# Engineering a nanobody against a pomegranate protease inhibitor

The target was the HPI-like protease inhibitor from pomegranate, Punica granatum. The nanobody's site on it comprised one face of a helix, a neighbouring strand and nearby loops.

Target sequence: MASIDNPGKSSWPELVGKNGGVAAATIIRENPNVFVEIIPPSVTMITSDYGFNRVRVFVDDCCVVTRVPTIG

Starting nanobody sequence: EVQLVESGGGLVQPGGSLRLSCAASGRTFSIKPMAWYRQAPGKGRELVAGILSEDFIKYADSVKGRFTISRDNAKNTLYLQMNSLRPEDTAVYYCAAVAPGTEFSRNFLESEMSYWGQGTLVTVSS

Computed backbone of the complex, before any changes:
Amino acid sequence: MASIDNPGKSSWPELVGKNGGVAAATIIRENPNVFVEIIPPSVTMITSDYGFNRVRVFVDDCCVVTRVPTIG
Amino acid sequence: EVQLVESGGGLVQPGGSLRLSCAASGRTFSIKPMAWYRQAPGKGRELVAGILSEDFIKYADSVKGRFTISRDNAKNTLYLQMNSLRPEDTAVYYCAAVAPGTEFSRNFLESEMSYWGQGTLVTVSS
């Protein structure tokens, strides 16, 4: 099973509600070709471009994932 | 702003042990990728160990089985337990962290690190 090198996986709906660090680790483990940005509320400016190998992990003040992490 | 302060370095005999600590200021400690790097005299700075979560830790081959990285989120502190120390472990050890909103990968690249401590010297000599 080649689950750790899965360039086809582009969305992680199961990570909503998890700790952001645990979520980022899961994402990088499952798709080693992506890089991650963790976006807490203190980060108020992000670009509106599309990143083909980027996953943004949005978290609340408790570091809990609030949106489905997705390649973009 | 994040400040990182290392401590626990010193002089130790080969085969000895040391525990390094890195106290971090600021919020969101639990989600920051963090790592220990070291720089021996006349050499480049190299990754020793990185941690993203308890289940995602990377070690340099030269320290596997001897060093353990860990962190305590309640105390905002990163640790490096160094056992079975060798003279080639002599270096300045640095704590580093990725800033929120910046990109990181599974490799804990030096270029991904935004915050750096001042370093703590570890000398292993008989």

All structures and changes in binding were predicted by computer, not measured in the laboratory. Residues are numbered sequentially along each chain, without an antibody numbering scheme.

Initially, Thr28 and Ile31 in the nanobody's first binding loop, CDR1, lay against target Cys63. In CDR2, Leu52 and Phe56 rested on the target helix. In CDR3, Gly101 and Phe104 formed backbone hydrogen bonds with the target strand at Ile38 and Val36, respectively. Each trial mutated the best design so far, called the template, and was compared with it.

## Trial 1: Ser30 to Leu and Arg106 to Leu

Leucine replaced binder Ser30, which grazed target Asn19 and Cys63, and binder Arg106, which lay against target Ile28 and Pro32. The variant ranked far worse and was dropped. It could not be placed reliably on the target, so the contacts offered no explanation, and neither mutation could be blamed alone.

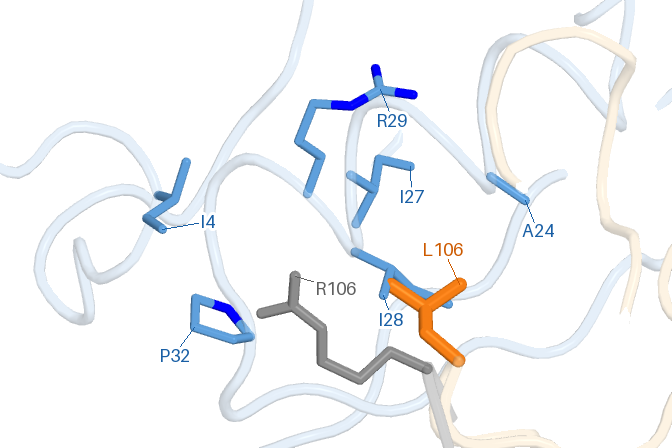
Arg106 to Leu, overlaid on the template's pose, with the old side chain gray, the new one orange and target residues, including Ile28 and Pro32, blue. The close-ups each come from a single predicted structure, whose polar contacts are dashed; the description keeps to bonds found in a majority of the models.

## Trial 2: Phe56 to Leu

Binder Phe56, whose ring covered Ala25, Ile28 and Arg29 of the target helix, became leucine. This design ranked better and became the template.

Leu56 retained target Ala25 and Ile28. Elsewhere, binder Ser30 gained a hydrogen bond to target Asn19, while binder Asp55 lost its backbone hydrogen bond to target Arg29. A smaller aliphatic side chain probably fitted this helix face more comfortably than a rigid ring.

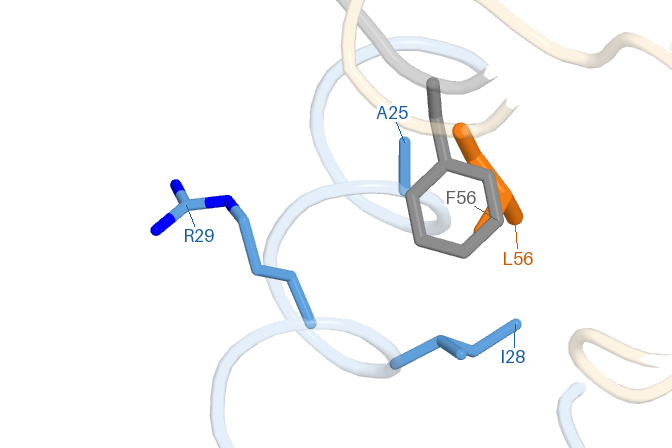
Phe56 to Leu beside target Ala25, Ile28 and Arg29.

## Trial 3: Phe104 to Met and Ser105 to Met

Binder Phe104 and Ser105 both became methionine. The phenylalanine had bridged the target's helix (Ala24, Ile28) and strand (Val36, Ile38), and the serine had touched target Phe35. The pair ranked far worse, leaving the template unchanged.

No dependable binding position emerged. Flexible methionine may have filled the space between helix and strand less well than a flat ring, although either mutation could have been responsible.

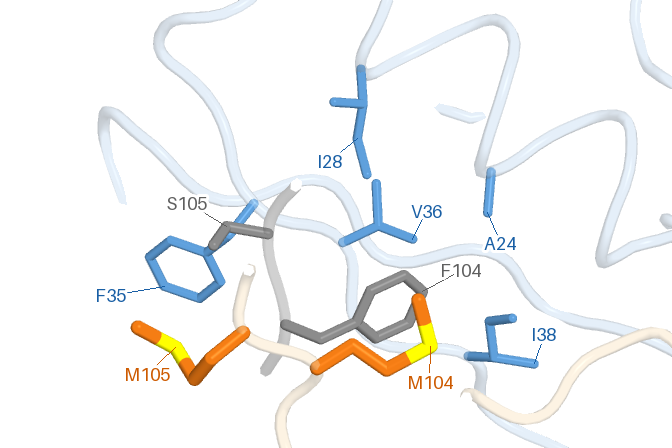
Phe104 to Met and Ser105 to Met with target Ala24, Ile28, Phe35, Val36 and Ile38.

## Trial 4: Ser30 to Leu and Phe104 to Met

Binder Ser30, now hydrogen-bonded to target Asn19, became leucine, while binder Phe104, between the target's helix and strand, became methionine. The result ranked far worse and was discarded, its placement uncertain. Both mutations had now appeared twice in unfavorable pairs, but neither had been tested alone.

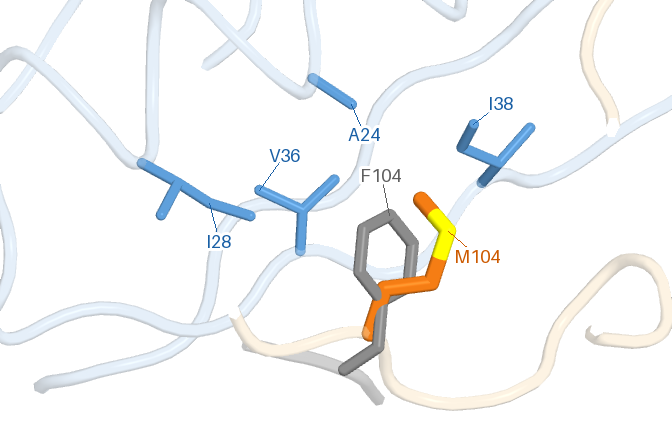
Phe104 to Met among target Ala24, Ile28, Val36 and Ile38.

## Trial 5: Ser53 to Asp

Aspartate replaced binder Ser53, a CDR2 residue in faint contact with target Ala25. The mutant ranked far worse and was not kept.

Asp53 did press against target Ala25 and form a salt bridge with target Arg29. However, binder Thr28, Ser30 and Ile31 lost their respective contacts with target Cys63, Asn19 and Gly20. Accommodating the charged group may have shifted CDR1, at a cost the salt bridge could not repay.

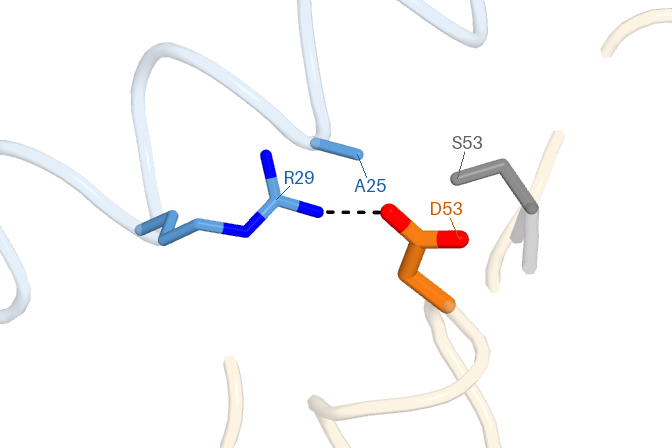
Ser53 to Asp beside target Ala25 and Arg29.

## Trial 6: Ser30 to Ala and Ser105 to Phe

Binder Ser30, the hydrogen-bond partner of target Asn19, became alanine, and binder Ser105, next to target Phe35, became phenylalanine. Together they ranked far worse, and the template stood.

The predicted complex was too uncertain to interpret. Losing the hydroxyl at position 30, adding bulk at position 105, or both might have mattered.

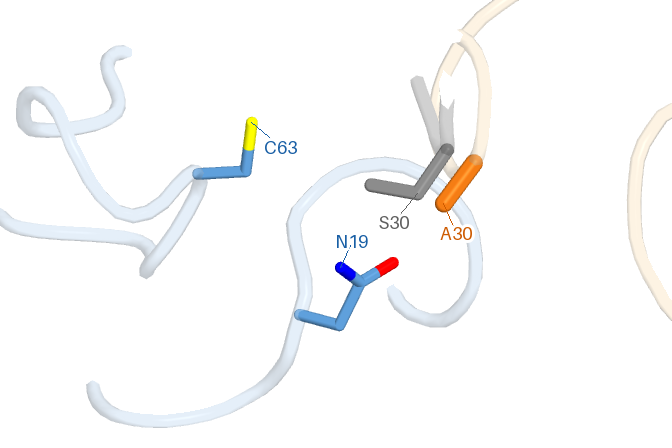
Ser30 to Ala, overlaid on the template's pose, near target Asn19 and Cys63.

## Trial 7: Asp55 to Gly

Binder Asp55, by now only brushing target Arg29, was changed to glycine. This single mutation ranked far worse and was rejected.

The variant had no reliable position on the target, a large effect for so faint a contact. Glycine allows extra backbone freedom and may have loosened CDR2, besides removing a polar side chain near the arginine.

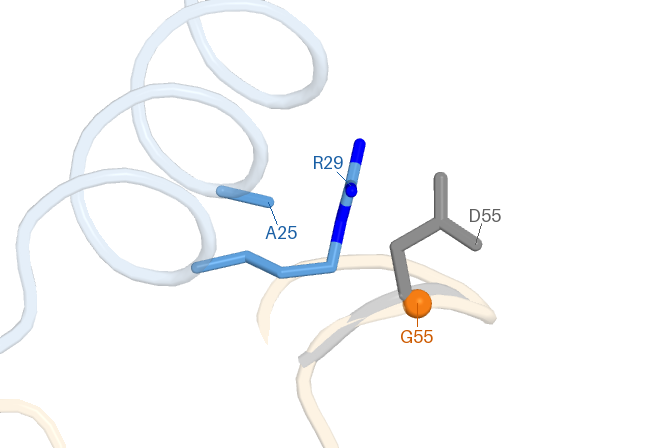
Asp55 to Gly, overlaid on the template's pose, near target Ala25 and Arg29.

## Trial 8: Ile31 to Val and Ser105 to Thr

Valine replaced binder Ile31, which nestled against target Gly20, Ile38, Pro40 and Cys63, and threonine replaced binder Ser105 beside target Phe35. The design ranked worse, so neither mutation was carried forward.

Val31 no longer reached target Pro40, while Thr105 stayed against target Phe35. Binder Arg27 gained a salt bridge to target Asp61. Looser packing by the shorter valine was a plausible cause, though threonine's branching could also have contributed.

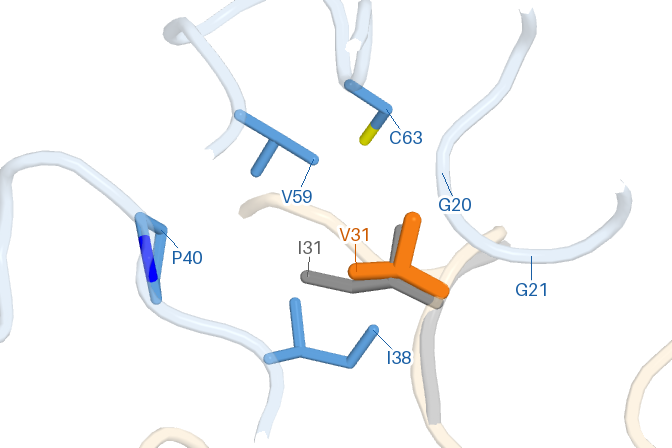
Ile31 to Val with target residues including Gly20, Ile38, Pro40 and Cys63.

## Trial 9: Phe104 to Val

Binder Phe104, surrounded by target Ala24, Ile28, Val36 and Ile38, was changed to valine. The variant ranked far worse, and phenylalanine stayed.

No trustworthy complex was predicted, but this time the effect belonged to position 104 alone. Hydrophobic character was apparently insufficient: valine was probably too short to span helix and strand as the ring did.

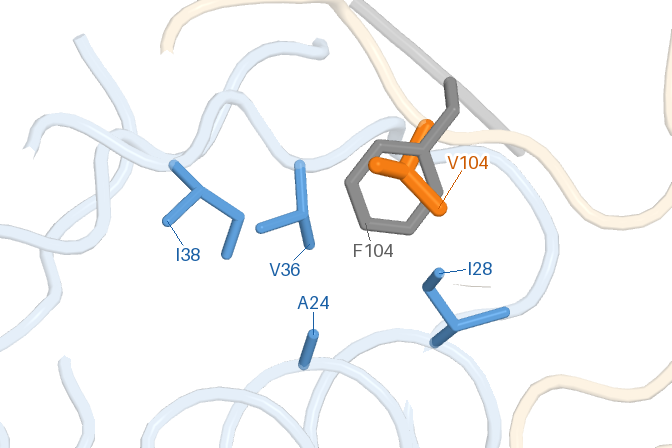
Phe104 to Val among target Ala24, Ile28, Val36 and Ile38.

## Trial 10: Arg27 to Tyr and Leu56 to Phe

Binder Arg27, in marginal contact with target Asp61, became tyrosine, and binder Leu56, on target Ala25 and Ile28, reverted to phenylalanine. This combination ranked far worse and was set aside.

Tyr27 found no lasting partner. Phe56 again reached target Arg29, while binder Thr28 and Ser30 lost target Cys63 and Asn19, respectively. Trial 2 suggested that the ring explained part of the decline, but the tyrosine's share was unknown.

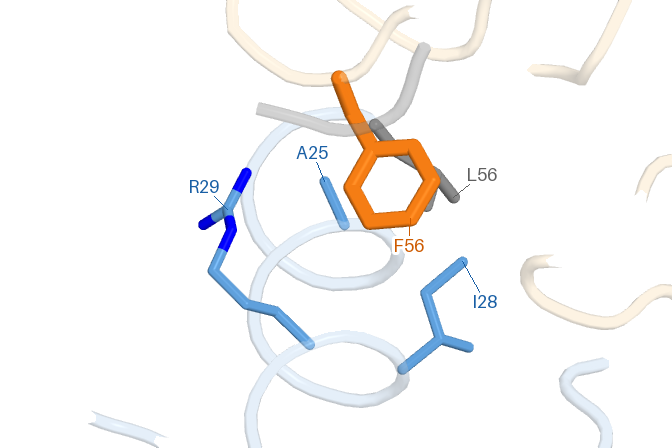
Leu56 to Phe beside target Ala25, Ile28 and Arg29.

## Trial 11: Leu52 to Ile and Ser105 to Asn

Isoleucine replaced binder Leu52, which lay across target Gly21, Ala24 and Ala25, and asparagine replaced binder Ser105 at target Phe35. The pair ranked better, and both mutations entered the template.

Ile52 kept only target Ala25, Asn105 remained against target Phe35, and binder Arg106 lost target Pro32. The contacts therefore did not explain the gain. Isoleucine branches closer to the backbone than leucine and might have helped shape CDR2.

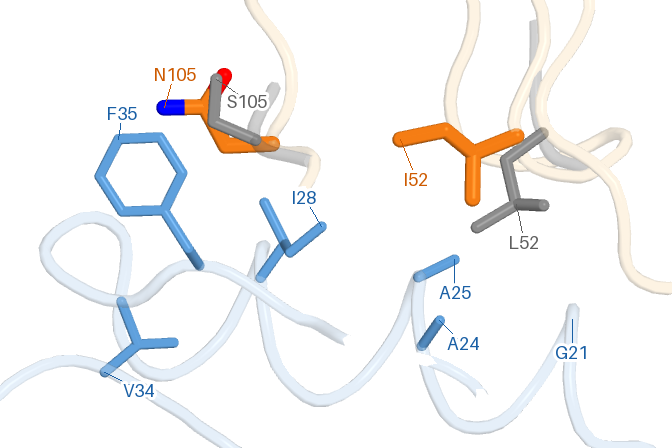
Leu52 to Ile and Ser105 to Asn with target residues including Gly21, Ala24, Ala25 and Phe35.

## Trial 12: Lys32 to Phe and Asp55 to Ser

Binder Lys32, which had no consistent target contact, became phenylalanine, and binder Asp55, at the fringe of target Arg29, became serine. Ranking better, this variant took over as the template.

Phe32 settled on target Ile38 and Pro40, and Ser55 hydrogen-bonded to target Arg29. Binder Ile31 added target Gly21 and Val59, although binder Thr28 left target Cys63 and binder Ser30 lost its bond to target Asn19. Fuller coverage of the hydrophobic patch, the new hydrogen bond, or both could have produced the gain.

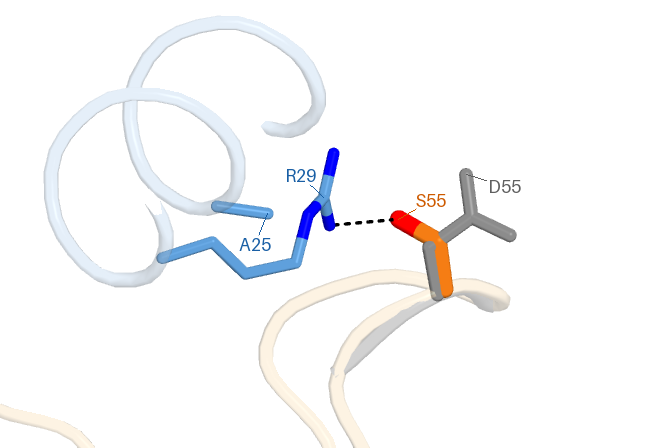
Asp55 to Ser beside target Ala25 and Arg29.

## Trial 13: Asn105 to Ser

Binder Asn105, resting against target Phe35, was returned to serine. The design ranked about the same, and the template kept asparagine.

Serine made the same contact, so either small polar residue seemed adequate. This pointed to Ile52 as the likelier source of the gain in trial 11, although the template had since changed.

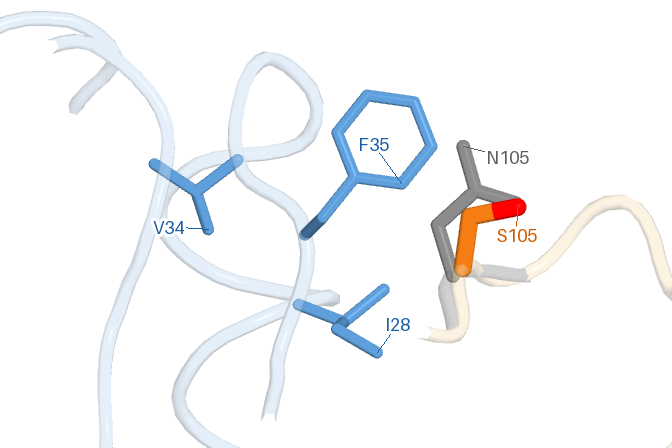
Asn105 to Ser near target Ile28, Val34 and Phe35.

## Trial 14: Leu56 to Tyr and Gly101 to Asp

Tyrosine replaced binder Leu56 on target Ala25 and Ile28, and aspartate replaced binder Gly101, whose backbone bonded to that of target Ile38. The variant ranked far worse and went no further.

Tyr56 preserved the helix contacts, but Asp101 lost the backbone bond and only skimmed target Glu37. Binder Phe104 also lost target Ile28. An acidic side chain near a glutamate may have disrupted the strand pairing, though the ring at position 56 could also have been costly.

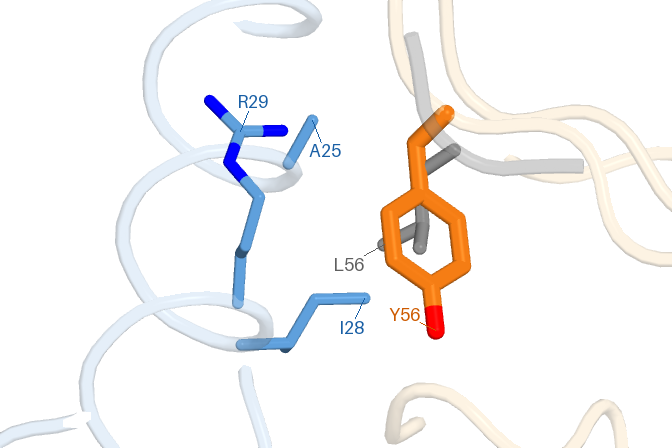
Leu56 to Tyr beside target Ala25, Ile28 and Arg29.

## Trial 15: Glu103 to Tyr

Binder Glu103, which touched target Phe35 and the similarly charged Glu37, became tyrosine. It ranked worse, so glutamate was retained.

Tyr103 kept both contacts, removed the like-charge pairing and added a hydrogen bond to target Arg54. These apparently favorable changes left the outcome unexplained, a reminder that contacts alone can mislead.

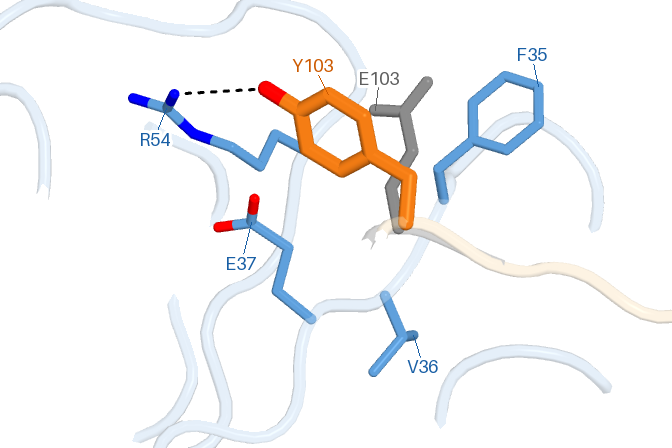
Glu103 to Tyr with target Phe35, Val36, Glu37 and Arg54.

## Trial 16: Ile52 to Trp

Binder Ile52, in contact with target Ala25, was changed to tryptophan. The mutant ranked far worse, and the template was unchanged.

Trp52 reached target Ala24, Ile28 and Val36, the surface used by binder Phe104. That phenylalanine lost target Ala24, and binder Phe32 lost target Pro40. The large indole probably competed for space that was already well filled.

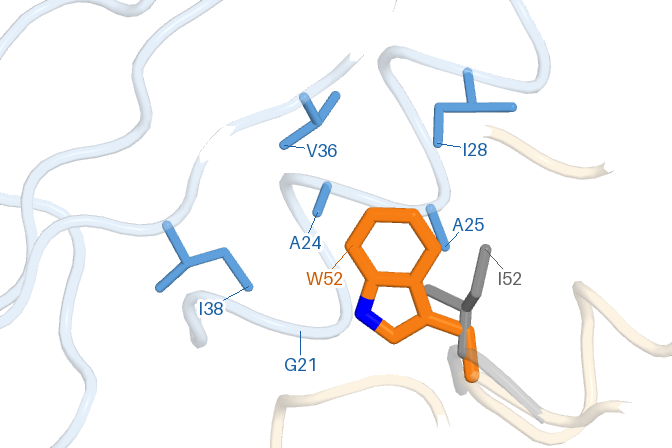
Ile52 to Trp with target residues including Ala24, Ala25, Ile28 and Val36.

## Trial 17: Ser55 to Glu

Glutamate replaced binder Ser55, the hydrogen-bond partner of target Arg29. The two designs ranked about the same, and serine remained.

Glu55 formed a salt bridge with the arginine. The added attraction may have been offset by the cost of ordering a longer side chain and stripping away its water.

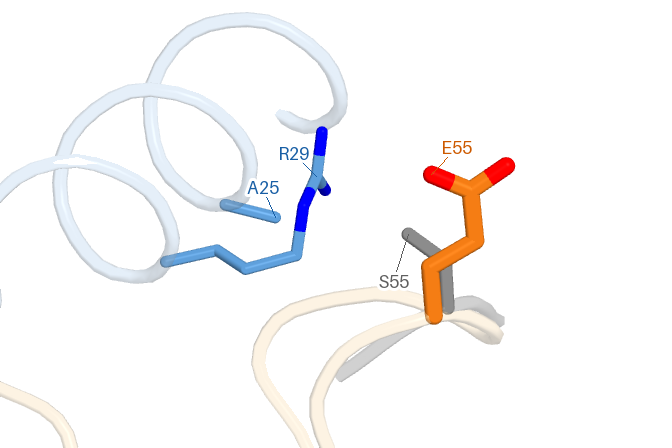
Ser55 to Glu beside target Ala25 and Arg29.

## The final design and what the target wanted

The best design was the template from trial 12, carrying Lys32 to Phe, Leu52 to Ile, Asp55 to Ser, Phe56 to Leu and Ser105 to Asn. It ranked far better than the starting nanobody, and its interface was predicted with confidence.

Final nanobody sequence: EVQLVESGGGLVQPGGSLRLSCAASGRTFSIFPMAWYRQAPGKGRELVAGIISESLIKYADSVKGRFTISRDNAKNTLYLQMNSLRPEDTAVYYCAAVAPGTEFNRNFLESEMSYWGQGTLVTVSS

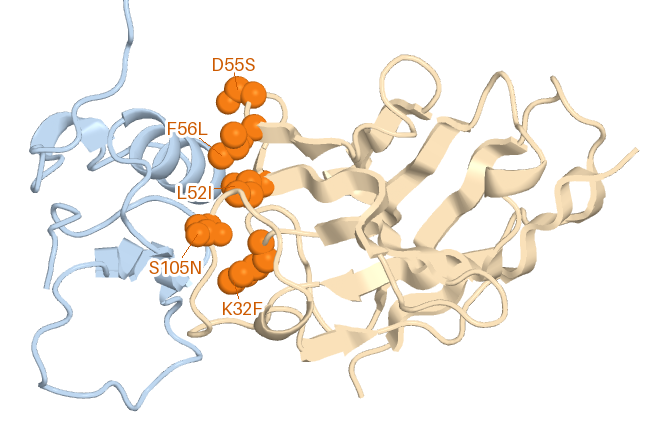
The final complex, with the target pale blue, the binder pale orange and side chains that differ from the start as orange spheres.

The predictions favored a binder with phenylalanine at position 104, between the target's helix and strand, and glycine at 101, paired with the strand's backbone. Binder Ile31 and Phe32 covered the hydrophobic patch around target Ile38, though neither was varied alone. Against the helix, medium-sized aliphatic residues were preferred at binder positions 52 and 56. Position 55 suited a polar partner for target Arg29, either serine or glutamate, and position 105 accepted serine or asparagine.

In the binder, the predictions disfavored shrinking Phe104, aromatic bulk at 52 or 56, glycine at 55, aspartate at 53 and tyrosine at 103. Hydrophobic replacements at 30, 105 and 106 fared poorly too, but were tried only in pairs. Overall, the predictions favored preserving close hydrophobic fit and backbone pairing over adding salt bridges.